Shaping a nanobody against a Chloroflexota cupin

The starting design was a nanobody that lay across several strands and loops of its target, a cupin from Chloroflexota, touching it with all three CDRs.

The nanobody began as: EVQLQESGGGLVQAGGSLRLSCAASGSVSSIILSGWYRQAPGKQREVVAVITDDGEIKYVDSVKGRFTISRDNAKNTVYLQMNSLKPEDTAVYYCNVVLRRVPLEREWGKGTLVTVSS

The target sequence, possibly one domain of a larger protein, was: MKPDQQYGPVGSRILFENDLVRVWEISLEPGDHLPLHSHALPYLVVTIEATHVRVVEHDGQTYDPTDAPGDVTFREAGQIHELQNISPSRYVNRLIEIKQPHKREE

Computed backbone of the complex, before any changes:
Amino acid sequence: MKPDQQYGPVGSRILFENDLVRVWEISLEPGDHLPLHSHALPYLVVTIEATHVRVVEHDGQTYDPTDAPGDVTFREAGQIHELQNISPSRYVNRLIEIKQPHKREE
Amino acid sequence: EVQLQESGGGLVQAGGSLRLSCAASGSVSSIILSGWYRQAPGKQREVVAVITDDGEIKYVDSVKGRFTISRDNAKNTVYLQMNSLKPEDTAVYYCNVVLRRVPLEREWGKGTLVTVSS
């Protein structure tokens, strides 16, 4: 890993935090992005205002989420990506990091 | 690189019209969003209108029905037709483009003053 690799925060601002969870707002105006960030914790994403956004993985692959307002998605830790708002409308979600995850019993 | 040149600002009476132009040059094929923003004295810059490269458009509510954004792709120029102007539309108007980069990048014009007298 190059010593100058840096990651930004996983959200725009912290809304709530305790020993169990950290809740972020992601709020992106048209043409804004959440810079390259690394998810060290598993998390939930709750979509508040949906629009055309693009995820750009650190390897350059892209996908465009189709979440609707009120949708909830769980993701494991480990992704490194950037989030872009490529639409004329605002994007808003809640990202909830889980600080002491319980592994699911297999 | 993308450079932007705005024109069309000026002084106009309330109820009048102006047409702003924003000509883009340089690496224009990377533009995915174009828009107009404005900033009145003592206020934050606000979005006025945004158009995507495939023609999707959004306006701020206060200008709907009065302002029209359009694009001439052959000239790499974005327009803002402003009709039924009101004193509260007085501001510096900025052209903005968003470039498909990682990370996304913006370029701003230098701004053009619109003054609407009552």
């Amino acid at each position: 890993m190059k010593p100058d690799q840096q990651y930004g925060p996983v959200g725009s601002r912290i809304l709530f935090e305790n020993d169990l969870v950290r809740v972020w707002e992601i709020s992106l105006e048209p043409g804004d992005h959440l810079p390259l960030h690394s998810h060290a914790l598993p998390y939930l994403v709750v979509t508040i205002e949906a629009t055309h956004v693009r995820v750009v993985e650190h390897d350059g692959q892209t996908y465009d989420p189709t979440d609707a307002p009120g949708d909830v998605t769980f993701r494991e830790a480990g992704q490194i990506h950037e989030l872009q708002n490529i639409s004329p409308s605002r994007y808003v979600n809640r990202l909830i990091e889980i600080k002491q995850p319980h592994k699911r019993e297999e | 690189e993308v450079q932007l040149q705005e024109s069309g600002g000026g002084l106009v009476q309330a109820g009048g019209s102006l047409r702003l132009s924003c000509a883009a040059s340089g690496s224009v094929s990377s533009i995915i969003l174009s828009g107009w923003y404005r900033q009145a004295p003592g206020k934050q810059r606000e979005v006025v209108a945004v158009i995507t490269d495939d023609g999707e458009i959004k306006y701020v509510d206060s200008v709907k029905g009065r302002f029209t954004i359009s694009r001439d792709n052959a000239k790499n120029t974005v327009y803002l037709q402003m009709n039924s102007l009101k004193p509260e539309d007085t501001a510096v108007y900025y052209c903005n483009v968003v470039l498909r980069r990682v990370p996304l990048e913006r370029e701003w014009g230098k701004g053009t003053l619109v003054t609407v007298s009552s």

Every structure and binding outcome here was predicted by computer, and none was measured in an experiment. Residues are numbered sequentially along each chain, without an antibody numbering scheme.

In CDR1, Ile32 and Leu33 rested against the target's Ile86, while CDR2 gathered Val50, Thr52, Glu56 and Lys58 around the target's Pro88. CDR3 covered the target's stretch from Pro30 to His33 and reached its Val56, Glu82 and Gln84. Each trial made one or more swaps in the incumbent, the best design up to that point, and was judged against it.

Trial 1 was p.Arg100Lys + p.Leu104Val, in CDR3. Arg100 had sat near the like charge of target Arg54, while Leu104 had touched target Gly31, His33 and Gln84 and made a backbone hydrogen bond to Glu82. The pair was predicted to be very harmful. The nanobody could no longer be placed reliably, and the two effects could not be separated.

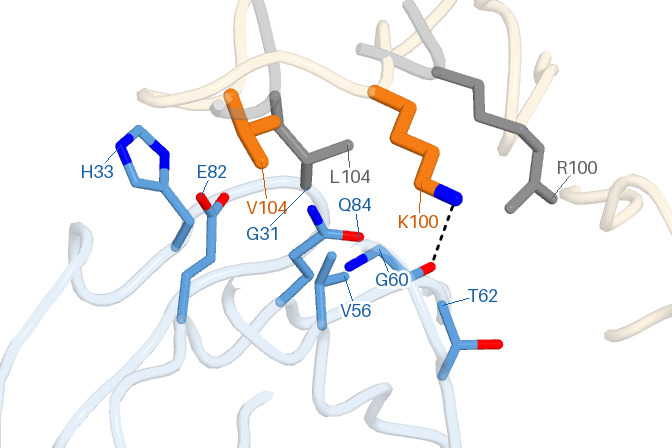
The swaps p.Arg100Lys + p.Leu104Val near target Gly31, His33, Glu82 and Gln84, with old side chains gray, new ones orange and target residues blue. Each close-up shows one of several predicted models, with close polar atoms joined by dashes; the discussion ignores those that don't recur across predictions.

Trial 2, p.Lys58Val, shortened a CDR2 side chain that had leaned on target Pro88. It was predicted to be harmless but no real gain, so the incumbent stayed. Valine still met the proline, suggesting that this contact needed some hydrocarbon surface more than a positive charge.

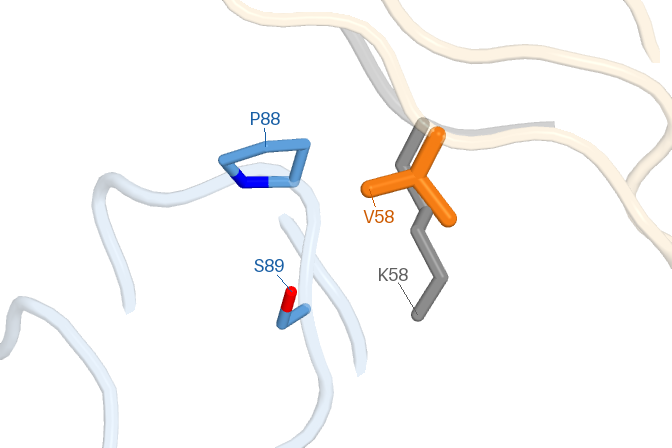
The swap p.Lys58Val beside target Pro88 and Ser89.

Trial 3 replaced the same lysine against target Pro88 through p.Lys58Tyr. The variant was far inferior by the score. No dependable binding arrangement emerged. Since valine had been tolerated, the trouble probably lay in accommodating a broad, rigid ring.

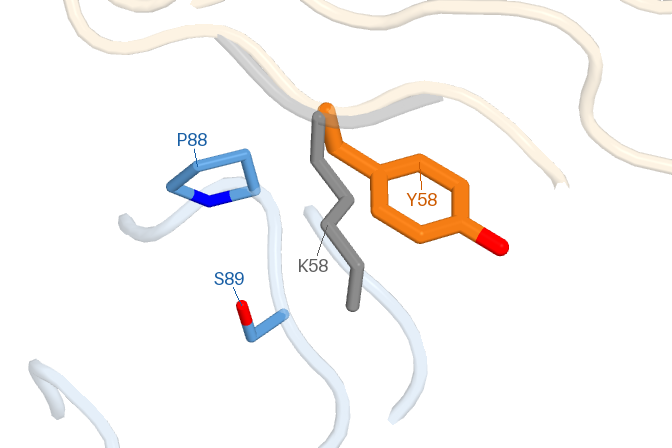
The swap p.Lys58Tyr, overlaid on the earlier design's pose, with target Pro88 and Ser89.

Trial 4, p.Glu56Val, removed a negative charge from another CDR2 neighbour of target Pro88. The designs were about level by the score, and glutamate was retained. The new valine only grazed the proline, so neither the charge nor a close contact seemed essential there.

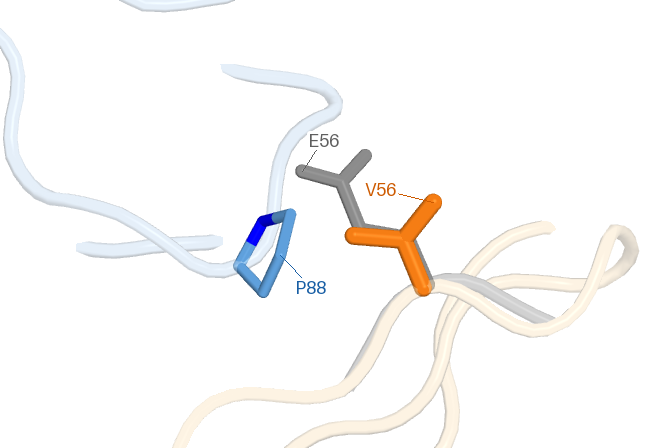
The binder's p.Glu56Val swap next to target Pro88.

Trial 5 was p.Pro103Tyr, at a CDR3 proline that had lain against target His33. The variant was predicted to bind more weakly. Tyrosine met target Glu82 instead, and binder Leu104 gained a backbone hydrogen bond to His33. However, binder Arg101 lost its backbone bond to target Gln84, and binder Leu33 and Val102 parted from target Ile86 and Val56, respectively. Proline restricts the backbone and may have held the loop in a shape that suited its neighbours.

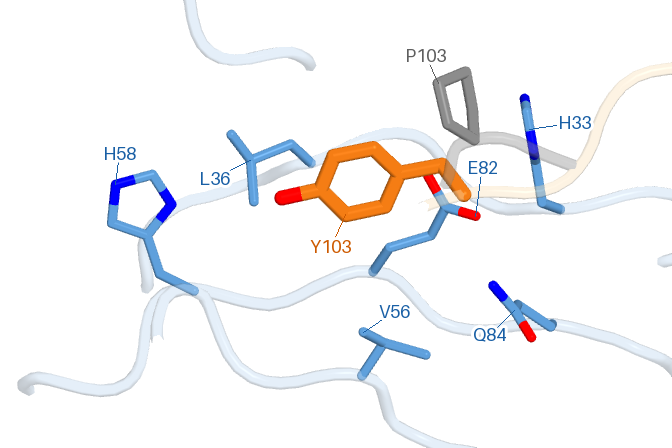
The swap p.Pro103Tyr among target His33, Val56, Glu82 and Gln84.

Trial 6, p.Leu104Phe, enlarged the CDR3 leucine that nestled among target Gly31, His33 and Gln84. Predicted binding was much weaker, and the nanobody's position became uncertain. Both side chains are hydrophobic, which pointed to size or shape as the difficulty.

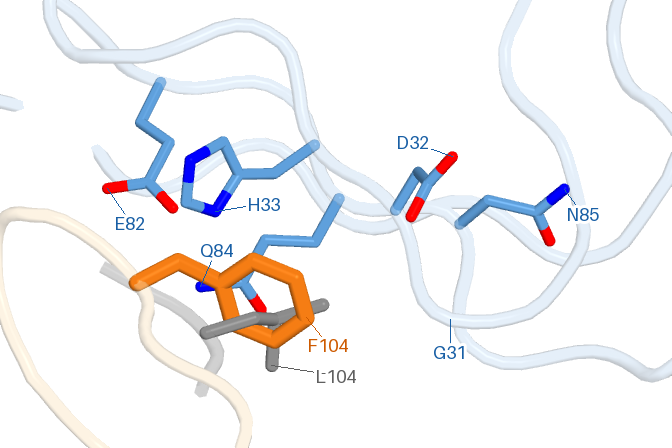
The swap p.Leu104Phe with target Gly31, His33, Glu82 and Gln84.

Trial 7 made p.Thr52Asp in CDR2, where threonine had touched target Pro88. This design was far superior by the score and became the incumbent. Aspartate kept the proline contact, and binder Leu33 gained contacts with target Pro30 and Pro88, although binder Leu104 lost its contact with target His33 and its backbone bond to Glu82. The short, charged side chain may have favored a different seating of the loops, but the contacts did not explain so large a gain.

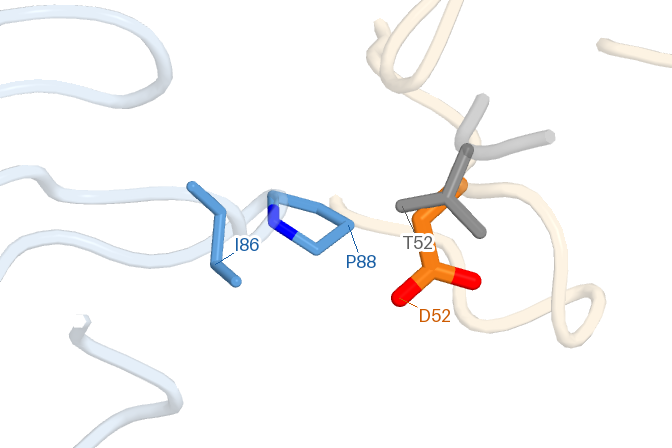
The swap p.Thr52Asp beside target Ile86 and Pro88.

Trial 8, p.Asp52His, exchanged that new aspartate, still against target Pro88, for a ring. The swap was predicted to be harmful. Histidine also touched the proline, and binder Leu104 even regained target His33, so the contacts offered no clear cause. Aspartate's smaller size or its charge may have mattered.

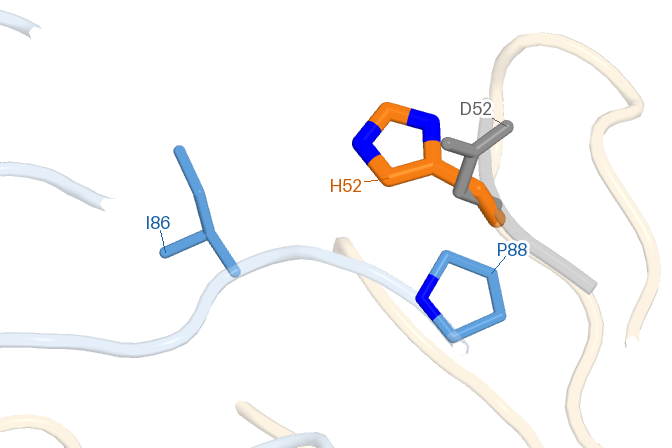
The swap p.Asp52His beside target Ile86 and Pro88.

Trial 9 combined p.Ile32Arg + p.Val102Gly. Ile32 in CDR1 had rested on target Ile86, and Val102 in CDR3 on target Val56. The result was predicted to bind much more weakly. Arg32 found no lasting partner, and binder Pro103 left target His33. Target Gln84 formed hydrogen bonds with the binder's Gly102 backbone and Arg100, while losing the one with Arg101. The new polar contacts apparently did not repay the lost hydrophobic ones, though neither swap could be blamed alone.

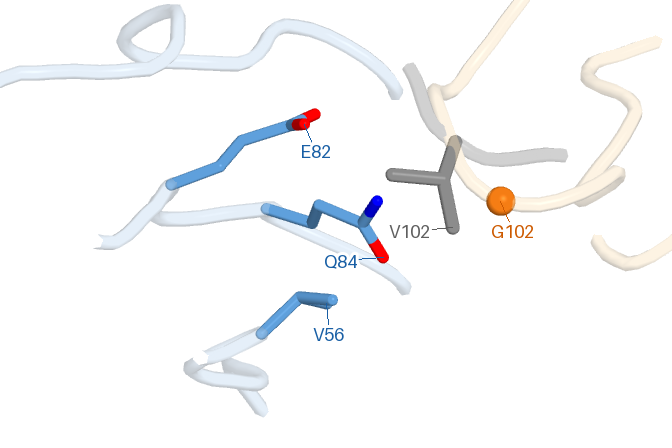
The swap p.Val102Gly with target Val56, Glu82 and Gln84.

Trial 10 was p.Leu104Tyr, at a leucine that now touched target Gly31 and Gln84. By the score it was far inferior, and it gave no trustworthy complex. As with phenylalanine, an aromatic ring seemed a poor substitute for leucine's branched shape.

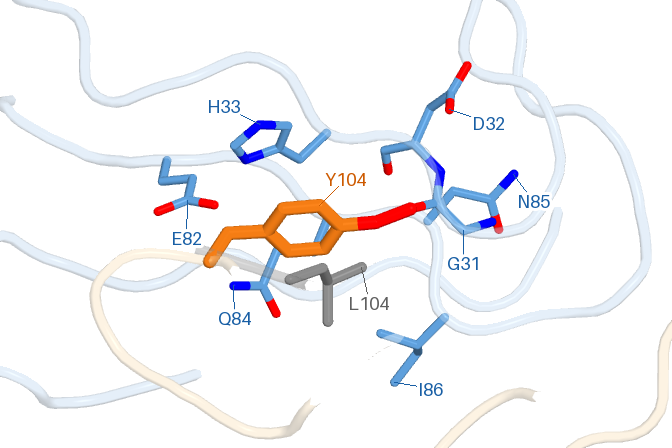
The swap p.Leu104Tyr near target Gly31, His33 and Gln84.

Trial 11 changed adjacent CDR3 residues, p.Arg101Ser + p.Val102Phe. Arg101 had made a backbone hydrogen bond to target Gln84, and Val102 had touched target Val56. The pair was predicted to be helpful, and both swaps joined Asp52 in the incumbent. Ser101 preserved the backbone bond, while Phe102 spread across target Leu36, Val56, His58 and Glu82. Binder Leu104 recovered target His33 and its backbone bond to Glu82, as binder Pro103 lost His33. The ring plausibly covered surface that valine could not reach, but serine may have shared the credit.

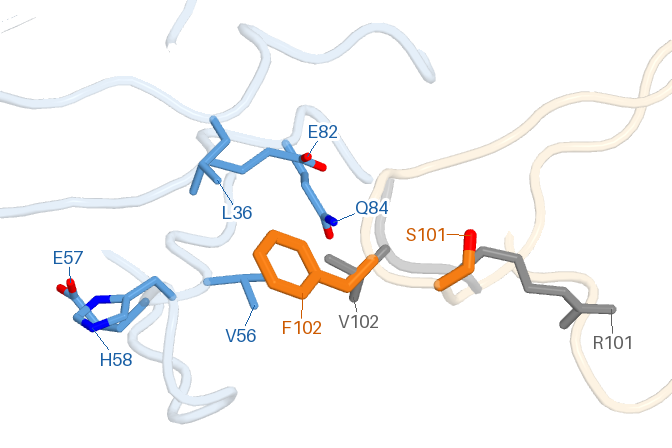
The swaps p.Arg101Ser + p.Val102Phe with target Leu36, Val56, His58, Glu82 and Gln84.

Trial 12 was p.Ser101Arg + p.Leu104Tyr. Ser101 had held the backbone bond to target Gln84, while Leu104 had sat among target Gly31, His33 and Gln84, bonded to Glu82. The combination was predicted to be very harmful. Arg101 only brushed Gln84. Tyr104 kept leucine's packing partners and hydrogen bonded to the backbone of target Gly31, but lacked the bond to Glu82. Fitting the ring may have pulled the loop out of register, although the arginine could also have contributed.

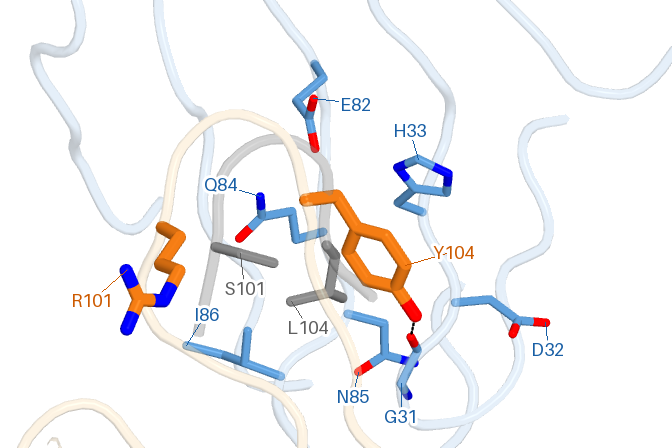
The swaps p.Ser101Arg + p.Leu104Tyr with target Gly31, His33, Glu82 and Gln84.

Trial 13 brought p.Leu33Ser + p.Phe102Leu. Leu33 in CDR1 had lain along target Ile86, Ser87 and Pro88, and Phe102 had covered the patch around target Val56. The variant was far inferior by the score, with no well-defined placement. Trimming hydrophobic surface in two regions at once was a likely cause.

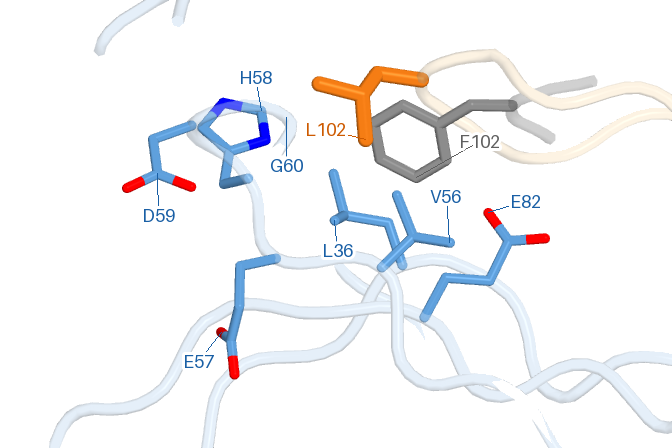
The swap p.Phe102Leu among target Leu36, Val56, His58 and Glu82.

Trial 14 was p.Lys58Trp + p.Arg106Ser. Lys58 had touched target Pro88. Arg106, in CDR3, had formed a salt bridge with target Asp32, rested against Gly31 and hydrogen bonded to the backbone of Pro30. Much weaker binding was predicted, and the arrangement of the complex was left in doubt. Either the bulky ring or the loss of arginine's interactions could have been responsible.

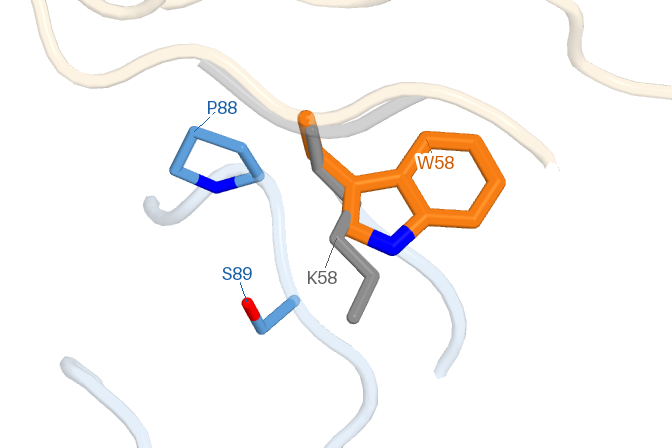
The swap p.Lys58Trp, overlaid on the earlier design's pose, with target Pro88 and Ser89.

Trial 15, p.Arg106Leu, changed only the arginine that engaged target Pro30, Gly31 and Asp32. It was predicted to be very harmful, leaving no reliable fit. A leucine side chain can supply neither a salt bridge nor a hydrogen bond, so hydrophobic contact alone was probably insufficient here.

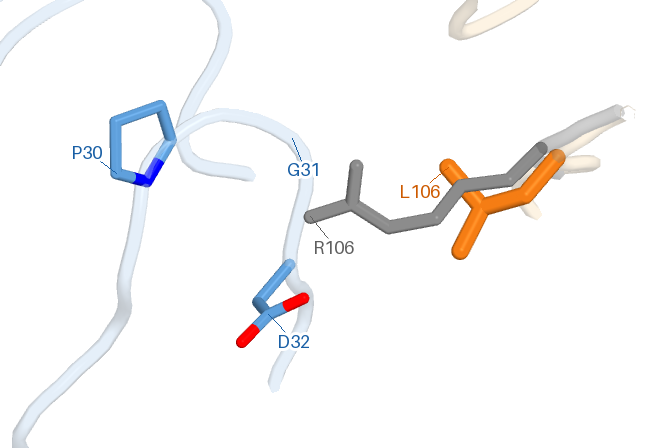
The swap p.Arg106Leu, overlaid on the earlier design's pose, with target Pro30, Gly31 and Asp32.

Trial 16 paired p.Leu33Phe + p.Asp52Met. Both old residues had touched target Pro88, and the leucine had also met target Ile86 and Ser87. This design was far inferior by the score and could not be positioned with any certainty. Two larger side chains may have crowded the same target loop, or the lost charge may have counted.

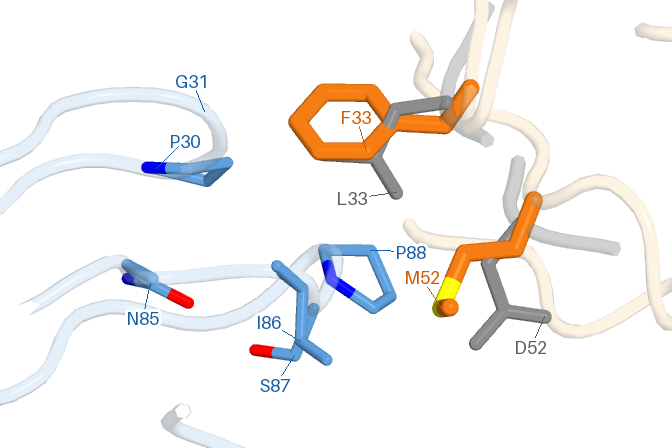
The swaps p.Leu33Phe + p.Asp52Met near target Pro30, Ile86, Ser87 and Pro88.

Trial 17, p.Leu104Thr, put a smaller, polar residue where leucine had met target Gly31, His33 and Gln84. The variant was predicted to bind much more weakly. Threonine retained His33, Gln84 and the backbone bond to target Glu82, but no longer reached Gly31. Together with the aromatic swaps, this suggested a site closely matched to leucine's length, shape and nonpolar character.

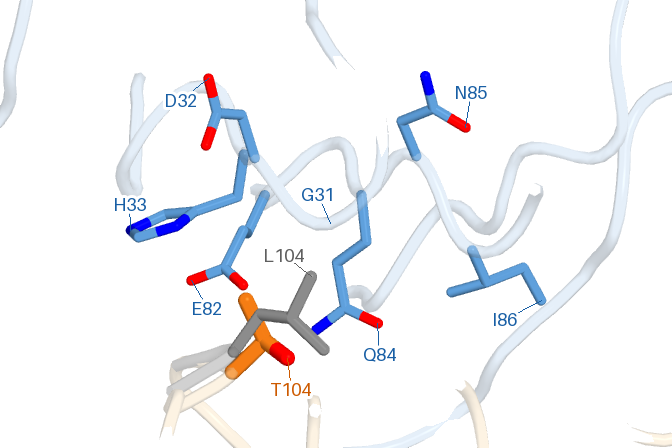
The swap p.Leu104Thr with target Gly31, His33, Glu82 and Gln84.

Trial 18 was p.Phe102Leu + p.Arg106Asn. Phe102 had covered target Leu36, Val56, His58 and Glu82, and Arg106 had engaged target Pro30 through Asp32. The pair was inferior by the score. Leu102 kept only Val56 and Glu82, Asn106 offered just a hydrogen bond to the backbone of target Gly31, and binder Pro103 regained target His33. Reduced coverage and the missing salt bridge may both have cost something.

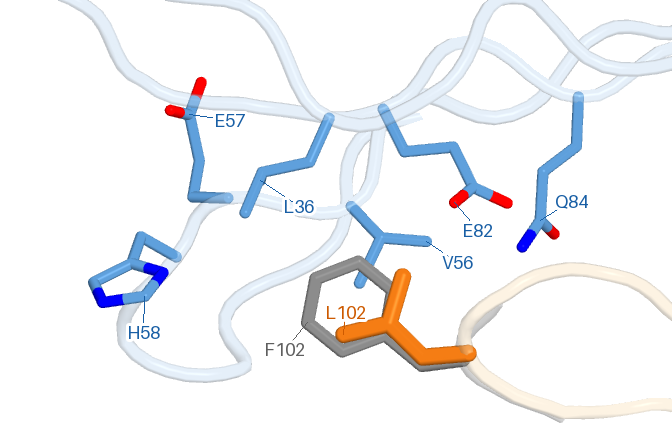
The swap p.Phe102Leu near target Leu36, Val56, His58, Glu82 and Gln84.

The best design overall was therefore the incumbent from trial 11, carrying p.Thr52Asp + p.Arg101Ser + p.Val102Phe. It was far superior to the start by the score, though confidence in its predicted interface was only moderate.

Its sequence was: EVQLQESGGGLVQAGGSLRLSCAASGSVSSIILSGWYRQAPGKQREVVAVIDDDGEIKYVDSVKGRFTISRDNAKNTVYLQMNSLKPEDTAVYYCNVVLRSFPLEREWGKGTLVTVSS

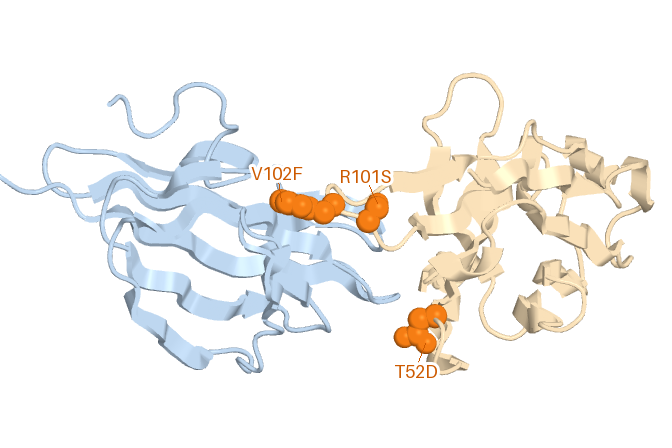
The whole final complex, with the target pale blue, the binder pale orange and the side chains that differ from the start as orange spheres.

For this target, the predictions favored a CDR3 with leucine at 104 against target Gly31, His33 and Gln84, and arginine at 106 reaching target Asp32. They favored phenylalanine at 102 over the target's Leu36, Val56 and His58, a gain seen only alongside serine at 101. Proline at 103 appeared to support the loop, whose backbone bonded to target Glu82 and Gln84 in the best design. Around the target's loop from Ile86 to Pro88, the preferred binder had a short, acidic aspartate at 52 and kept the aliphatic Ile32 and Leu33, though those two were never changed alone.

Binder positions 56 and 58 each accepted valine without benefit. The predictions argued against aromatic rings at 58, 103 and 104, against a smaller polar residue at 104, and against giving up the long, positively charged side chain at 106.